# Mutations in a minibinder against prefoldin subunit beta

Target, prefoldin subunit beta from the DPANN group: MGQKIQQLQSMQQNLQNIVMHKQQVESQLIELNSALKEIFTTAQAYKIVGKIMIASSKDQLQQELEDQREVANIRLKSILKQEESFKHSIEDLQQEVVKELQEEKNEQ

Starting minibinder, 87 residues: SAELEASVRAVRELYRAGREPTVAPFDPSLPGVRRYAGVALVPEGAPPDPDVDLRTGRVPTRDPELRRFLREFAVALRRVLAEDAAQ

The predicted pose of the binder on its target:
């Protein structure tokens, strides 16, 4: 019983970490989509590196942003699979704990 | 610094690719530049930022730390470009 409750707490903490990483990637995707929408309507686009900005072609920056979006989408897909797996395992363990608590109550 | 090394490396790679880069200072405290995912977008009709003189690091900025960074950047850039030219 106590081991399963500790396991459940650990899995819930891991799920929180997975959700935080998901939100970070989702925020990155929002920024990437905004940049891709606006890049062709601006006068000049720059790549930011350290404390400088390097003038770059819109076509080059569009390709770089599209590549970053593809990588971010792949990461999000993996995170969503992890989130679903942990939610399922947590639900299974929660049902085991409830069942064991009722069995202990019935024996008293 | 990691910022100096990244800046020098980025411009060095442009010279290696046969491009002549146009470089402006990045000062996040200045208004009017929209920033997304490491890209800065300057709208039509806005004044352009002044170019950095890549030989000296000079640019009209009021920020003394940025001026110092750009001078150090220009020195480091010239050194690596001279090394590349000697190959």
């Amino acid at each position: 019983m106590g081991q399963k409750i500790q396991q459940l707490q650990s899995m819930q903490q891991n799920l929180q970490n997975i959700v935080m990483h998901k939100q970070q990637v989702e925020s990155q995707l929002i920024e990437l989509n905004s940049a891709l929408k606006e890049i062709f309507t601006t006068a000049q686009a720059y790549k930011i590196v350290g404390k400088i900005m390097i003038a770059s072609s819109k076509d080059q920056l569009q390709q770089e942003l599209e590549d970053q979006r593809e990588v971010a989408n792949i990461r999000l897909k993996s995170i969503l699979k992890q989130e679903e797996s942990f939610k399922h395992s947590i639900e299974d363990l929660q049902q085991e704990v409830v069942k064991e608590l009722q069995e202990e109550k019935n024996e008293q | 610094s990691a910022e100096l090394e990244a800046s020098v490396r980025a411009v060095r790679e442009l010279y290696r690719a046969g491009r002549e880069p146009t470089v402006a200072p990045f000062d996040p405290s200045l208004p009017g530049v929209r920033r997304y995912a490491g890209v800065a977008l300057v709208p039509e009709g806005a004044p352009p930022d002044p170019d950095v003189d890549l030989r000296t690091g000079r640019v009209p900025t009021r920020d003394p730390e940025l001026r110092r960074f750009l001078r150090e950047f220009a020195v480091a850039l010239r050194r690596v470009l001279a090394e590349d030219a000697a190959q």

The site centers on a target β-hairpin running from Ala43 to Ala55, with its turn at Gly50 and Lys51, and extends onto the neighboring helices. Binder strand 1 pairs with one hairpin edge at target Met53 and Ala55, and strand 2 pairs with the other around target Tyr46 and Ile48. Binder helices 1 and 2 meet the hairpin near its turn, while the loop before strand 2 lies along target Glu31 to Glu38.

All structures and changes in binding described here are predictions rather than measurements. Each variant is compared with the parent, the best design up to that point, and mutations always refer to the binder.

## V39F/F73P

V39F/F73P is computed to be unfavorable. On binder strand 2, Phe39 keeps contact with target Leu61 and Leu65 and adds Lys47 and Glu64. Binder Pro73 loses target Ile52 and may also distort helix 2, although the two mutations cannot be judged separately.

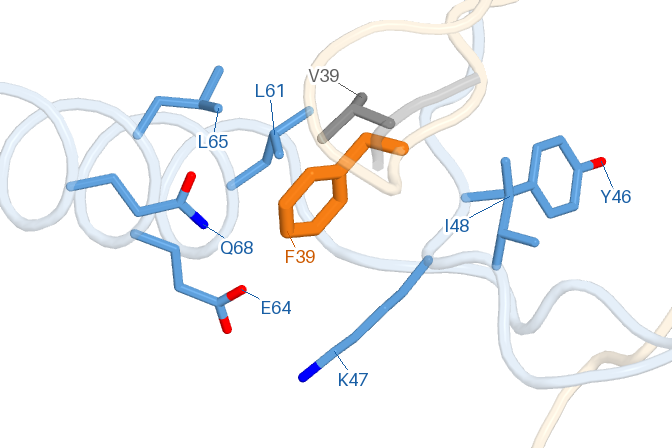
V39F (old side chain gray, new orange) with target Lys47, Leu61, Glu64 and Leu65 (blue). Here and below, any dashes link polar atoms that lie close in one sampled model; the text follows the consensus of the predictions, so the two can differ.

## Y36F

The computed effect of Y36F is neutral. This binder loop residue still rests on target Ser34 and Ala35 but gives up its packing and hydrogen bond with Glu38, suggesting that the hydroxyl contributes little.

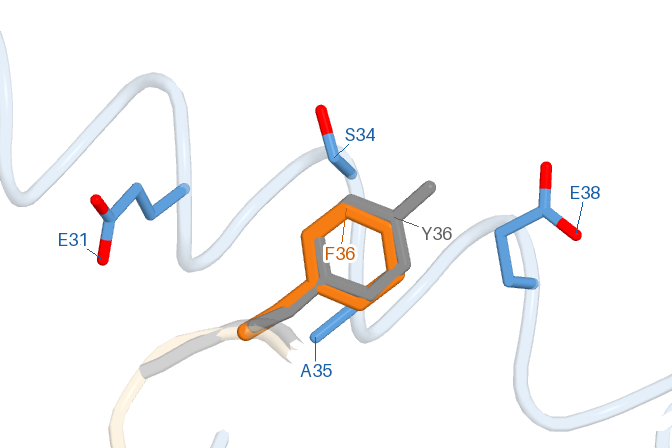
Y36F with target Ser34, Ala35 and Glu38.

## E44G/F73V

Together, E44G and F73V are computed to be unfavorable. Binder loop position 44 only grazes target Ala43, before and after. In helix 2, valine loses the contact with target Ile52, probably because it is too short, though added loop flexibility from glycine could also contribute.

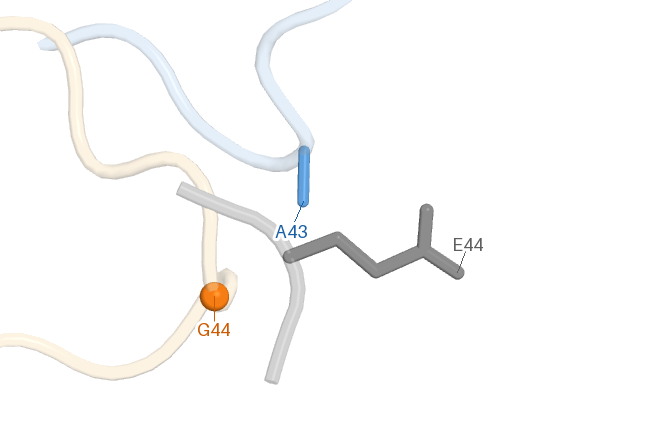
E44G with target Ala43.

## V42L/F73H

The prediction for V42L/F73H is unfavorable. On binder strand 2, Leu42 preserves the backbone pairing and the packing against target Tyr46. Binder His73 loses target Ile52, and binder Phe26 and Phe69 no longer pack against target Lys51. A polar ring plausibly suits this nonpolar contact poorly.

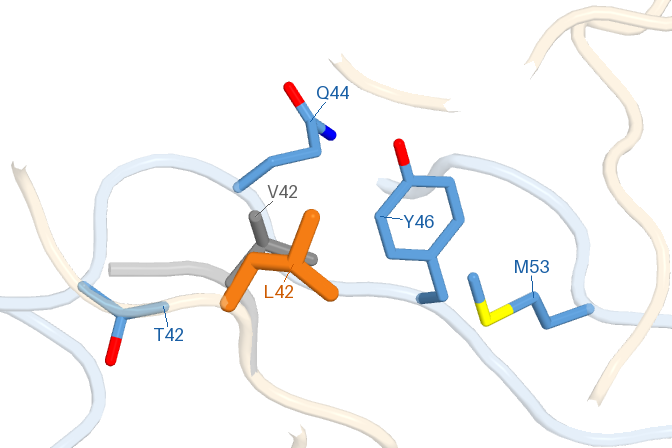
V42L with target Gln44, Tyr46 and Met53.

## Y36L/L70M

Y36L/L70M is computed to be favorable and becomes the parent. Binder Leu36 keeps target Ser34 and Ala35 while releasing Glu38. In helix 2, Met70 lies against target Ile52, which leucine scarcely reaches. Flexible methionine may fill this space better, but neither mutation is tested alone.

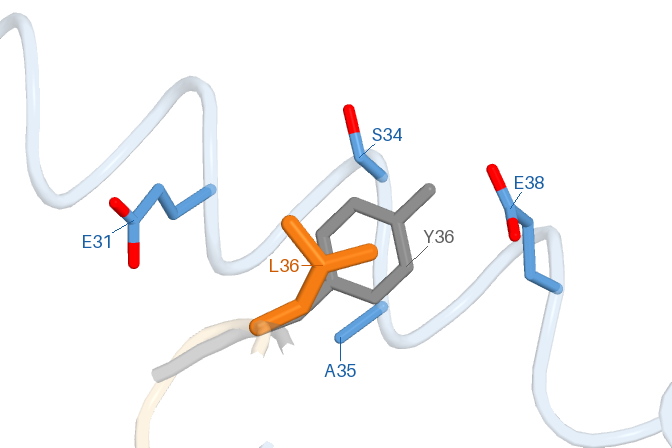
Y36L with target Ser34, Ala35 and Glu38.

## A40Q

A40Q is computed to be strongly unfavorable. On binder strand 2, Gln40 retains backbone pairing with target Tyr46 and contact with Ile48. It also reaches target Met53, against which binder Ala24 stops packing. The likely cost is crowding a larger, polar side chain onto a nonpolar surface.

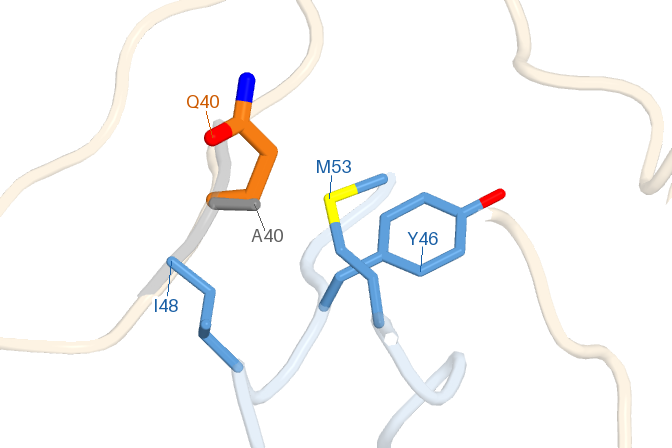
A40Q with target Tyr46, Ile48 and Met53.

## L41Q

For L41Q, the computed change is strongly unfavorable. This strand 2 position trades packing against target Glu38 and Thr42 for a hydrogen bond to Glu38, and binder Val42 loses its backbone pairing with target Gln44. The polar bond appears to be a poor substitute for leucine's nonpolar bulk.

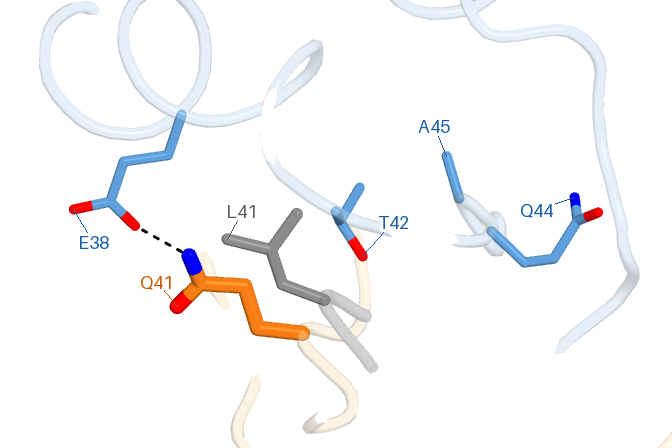
L41Q with target Glu38, Thr42 and Gln44.

## A37I/L41K

A37I/L41K is computed to be strongly unfavorable. In the parent, binder Ala37 sits against target Glu31 and Leu32, and binder Leu41 against target Glu38 and Thr42. The variant cannot be placed reliably, so its contacts offer no explanation. Crowding at 37 and a buried charge at 41 are both possible.

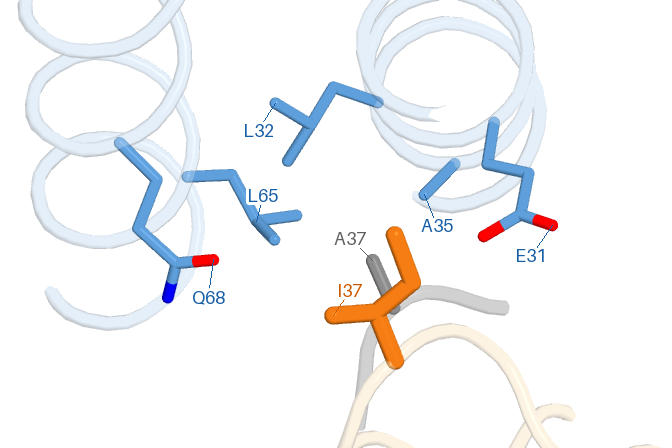
A37I with target Glu31, Leu32 and Ala35.

## S7Q/V42I

The pair S7Q/V42I has an unfavorable computed effect. In binder helix 1, Gln7 bonds to the backbone of target Lys51 instead of Val49 and leaves Ile52. Binder Glu3 and Ala10 lose target Gly50 and Val49, respectively. Since binder Ile42 keeps valine's contacts, disturbed helix packing is the likelier cause.

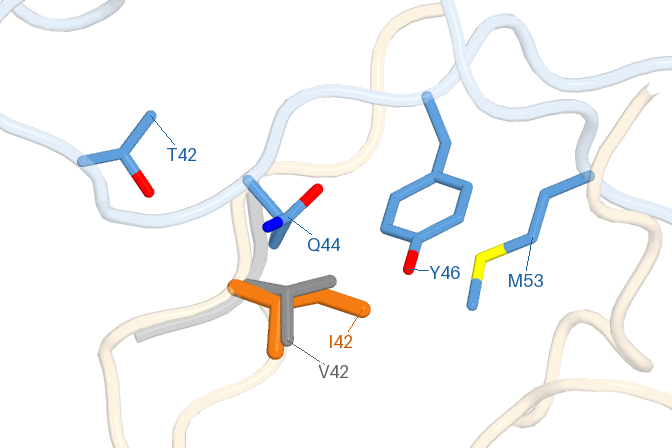
V42I with target Thr42, Gln44 and Tyr46.

## E3D/D49P

E3D/D49P is computed to be favorable, and both mutations are carried forward. In binder helix 1, Asp3 touches target Gly50 and Lys51 as glutamate does. Binder loop position 49, previously without a stable contact, now meets target Tyr46 and Met53. This added nonpolar packing may account for the gain, though it is not isolated.

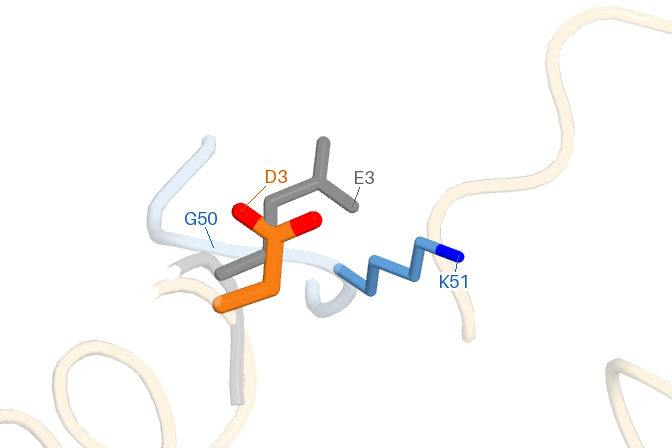
E3D with target Gly50 and Lys51.

## L41V/F73I

Combining L41V with F73I is computed to be strongly unfavorable. Binder Val41 keeps target Thr42 but loses Glu38, Ile39 and Ala45, while binder Ile73 only brushes target Ile52. Both replacements remain hydrophobic, which suggests that reach and shape matter too.

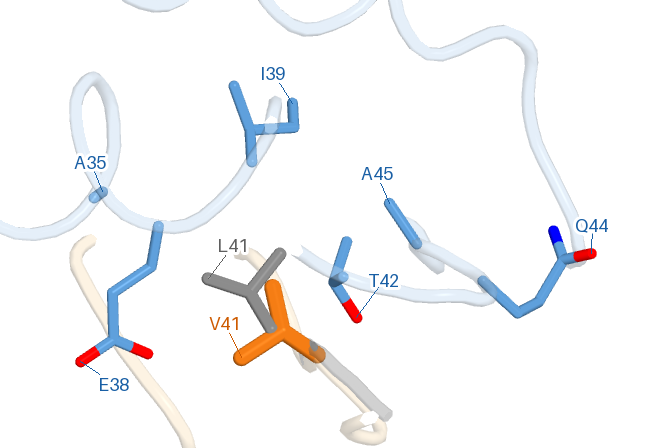
L41V with target Glu38, Ile39, Thr42 and Ala45.

## R34E/L36F

The computed outcome of R34E/L36F is unfavorable. The salt bridge from binder Arg34 to target Glu38 gives way to two nearby negative charges. Binder Phe36 keeps target Ser34 and Ala35 and adds Glu38. Repulsion is a plausible cause, but losing leucine at 36 may also matter.

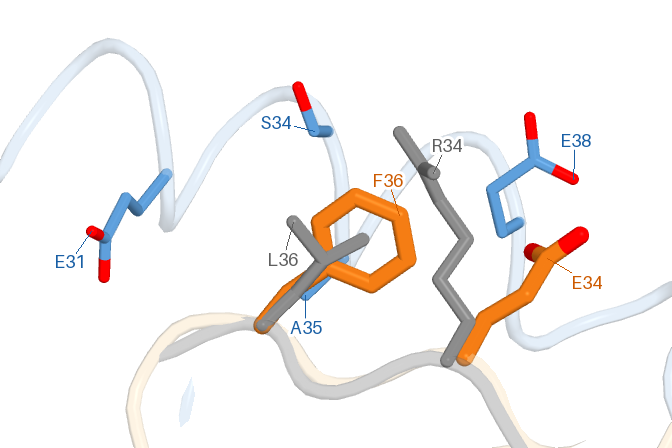
R34E/L36F with target Ser34, Ala35 and Glu38.

## V42N

V42N is computed to be unfavorable. Binder Asn42 maintains the backbone bonds and adds a hydrogen bond to target Gln44, but no longer covers Tyr46. Nonpolar contact with that ring seems worth more than the extra bond.

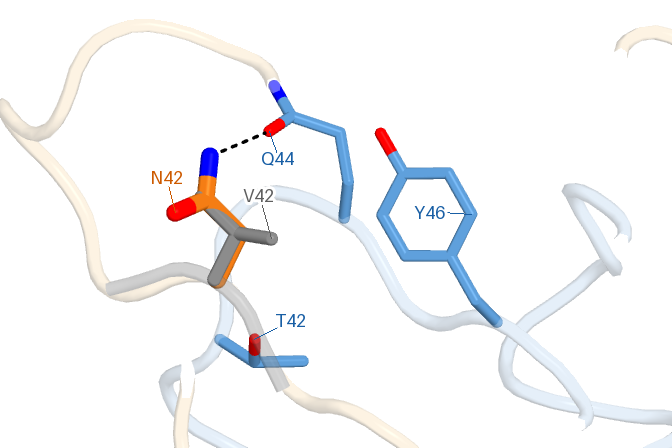
V42N with target Thr42, Gln44 and Tyr46.

## E44V/M70W

An unfavorable change is computed for E44V/M70W. Binder Val44 makes fuller contact with target Ala43. Binder Trp70 keeps target Ile52 and binder Phe69 gains it, but binder Phe73 loses it. The bulky indole may rearrange how helix 2 sits on the hairpin.

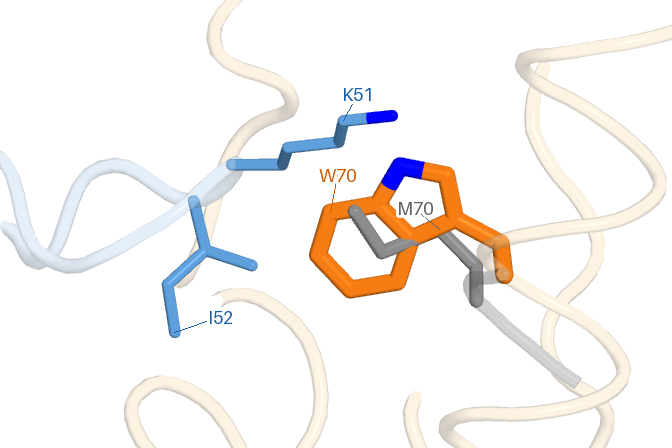
M70W with target Lys51 and Ile52.

## S7L

S7L is computed to be unfavorable. Binder Leu7 still touches target Ile52 but cannot make serine's hydrogen bonds to the backbone of target Val49 and Lys51. Neighboring helix 1 contacts shift, and a new salt bridge from binder Asp63 to target Lys51 apparently fails to compensate.

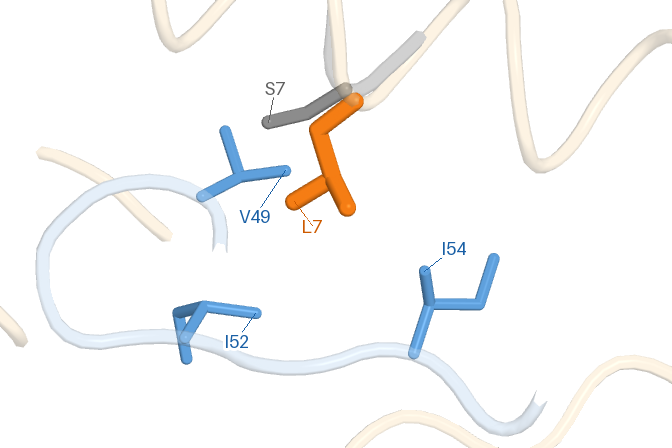
S7L, with the old binder laid onto the new pose, beside target Val49, Ile52 and Ile54.

## A6E/T22V

A6E/T22V is computed to be neutral, so the parent is retained. In binder helix 1, Glu6 turns a marginal contact with target Val49 and Gly50 into packing, without evident benefit. On binder strand 1, Val22 preserves threonine's packing and backbone bond with target Ala55.

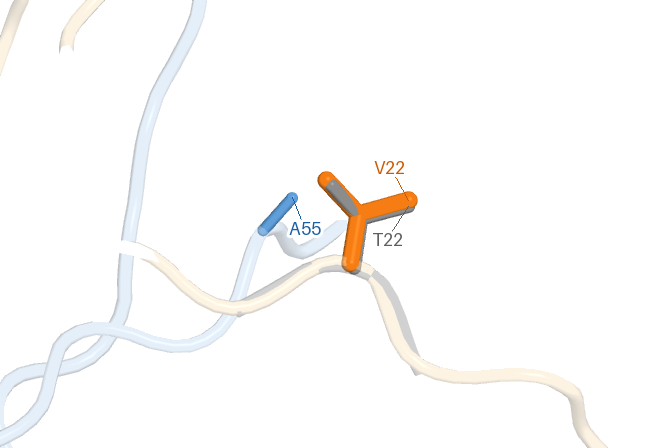
T22V with target Ala55.

## T22V/P49I

T22V/P49I leaves predicted binding essentially unchanged and is not carried forward. Binder Val22 again keeps target Ala55, and binder Ile49 covers target Tyr46 and Met53 as proline does. This surface seems to accept more than one nonpolar shape.

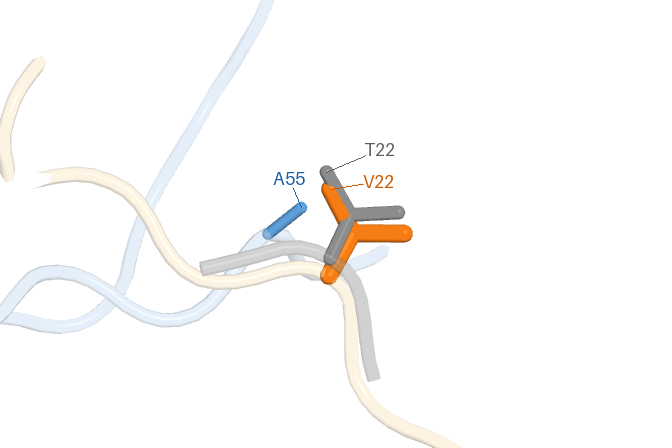
T22V beside target Ala55.

## P49Y

P49Y is computed to be favorable and is kept. Binder Tyr49 contacts the same target residues, Tyr46 and Met53, perhaps covering them more fully with its ring. Binder Ala24 gains target Tyr46, and binder Arg34 gains target Glu31 and Ser34. Some contacts lapse, including the bond from binder Ser7 to target Val49, so the effect may not be purely local.

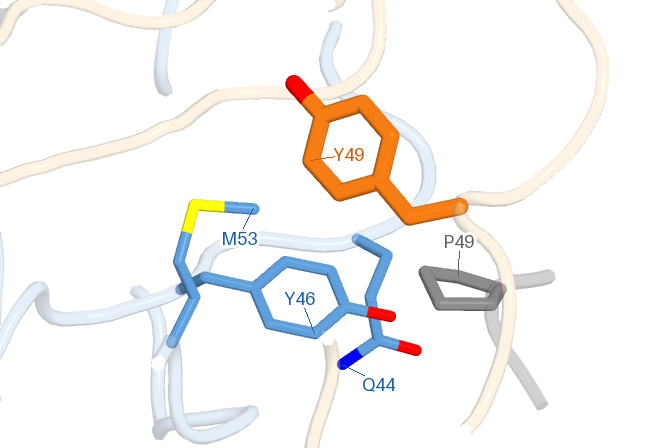
P49Y with target Gln44, Tyr46 and Met53.

## E3D/Y36L/D49Y/L70M

The best design of the series carries E3D/Y36L/D49Y/L70M. Relative to the start, this combination is computed to be strongly favorable, and its interface is modelled with confidence.

Final sequence: SADLEASVRAVRELYRAGREPTVAPFDPSLPGVRRLAGVALVPEGAPPYPDVDLRTGRVPTRDPELRRFMREFAVALRRVLAEDAAQ

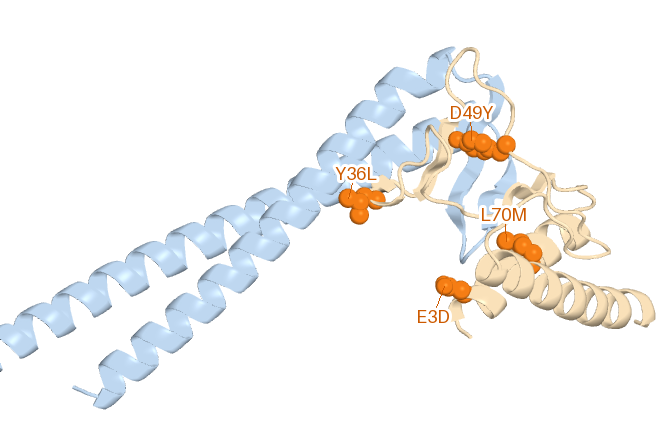
The final complex, with the target pale blue, the binder pale orange and side chains that differ from the start as orange spheres.

The predictions favor a binder that pairs with both hairpin edges, through positions 22 to 26 and 38 to 42, and covers the nonpolar side chains between them. Target Ile52 is best served by binder Phe73 with Met70, and target Tyr46 and Met53 by a nonpolar or aromatic residue at binder position 49, preferably tyrosine. On binder strand 2, the favored residues are small Ala40, full-length Leu41 and nonpolar Val42. The favored polar residues are binder Ser7, small enough to bond to the backbone at the turn, and binder Arg34 opposite target Glu38, in a loop that also carries Leu36. Binder position 22 appears to accept threonine or valine.

The predictions disfavor polar replacements at binder positions 40 to 42 and larger residues at 7. From paired mutations only, they also argue against replacing Phe73, shortening Leu41, tryptophan at 70 and negative charge at 34. On strand 2, an added hydrogen bond is not predicted to repay lost nonpolar packing.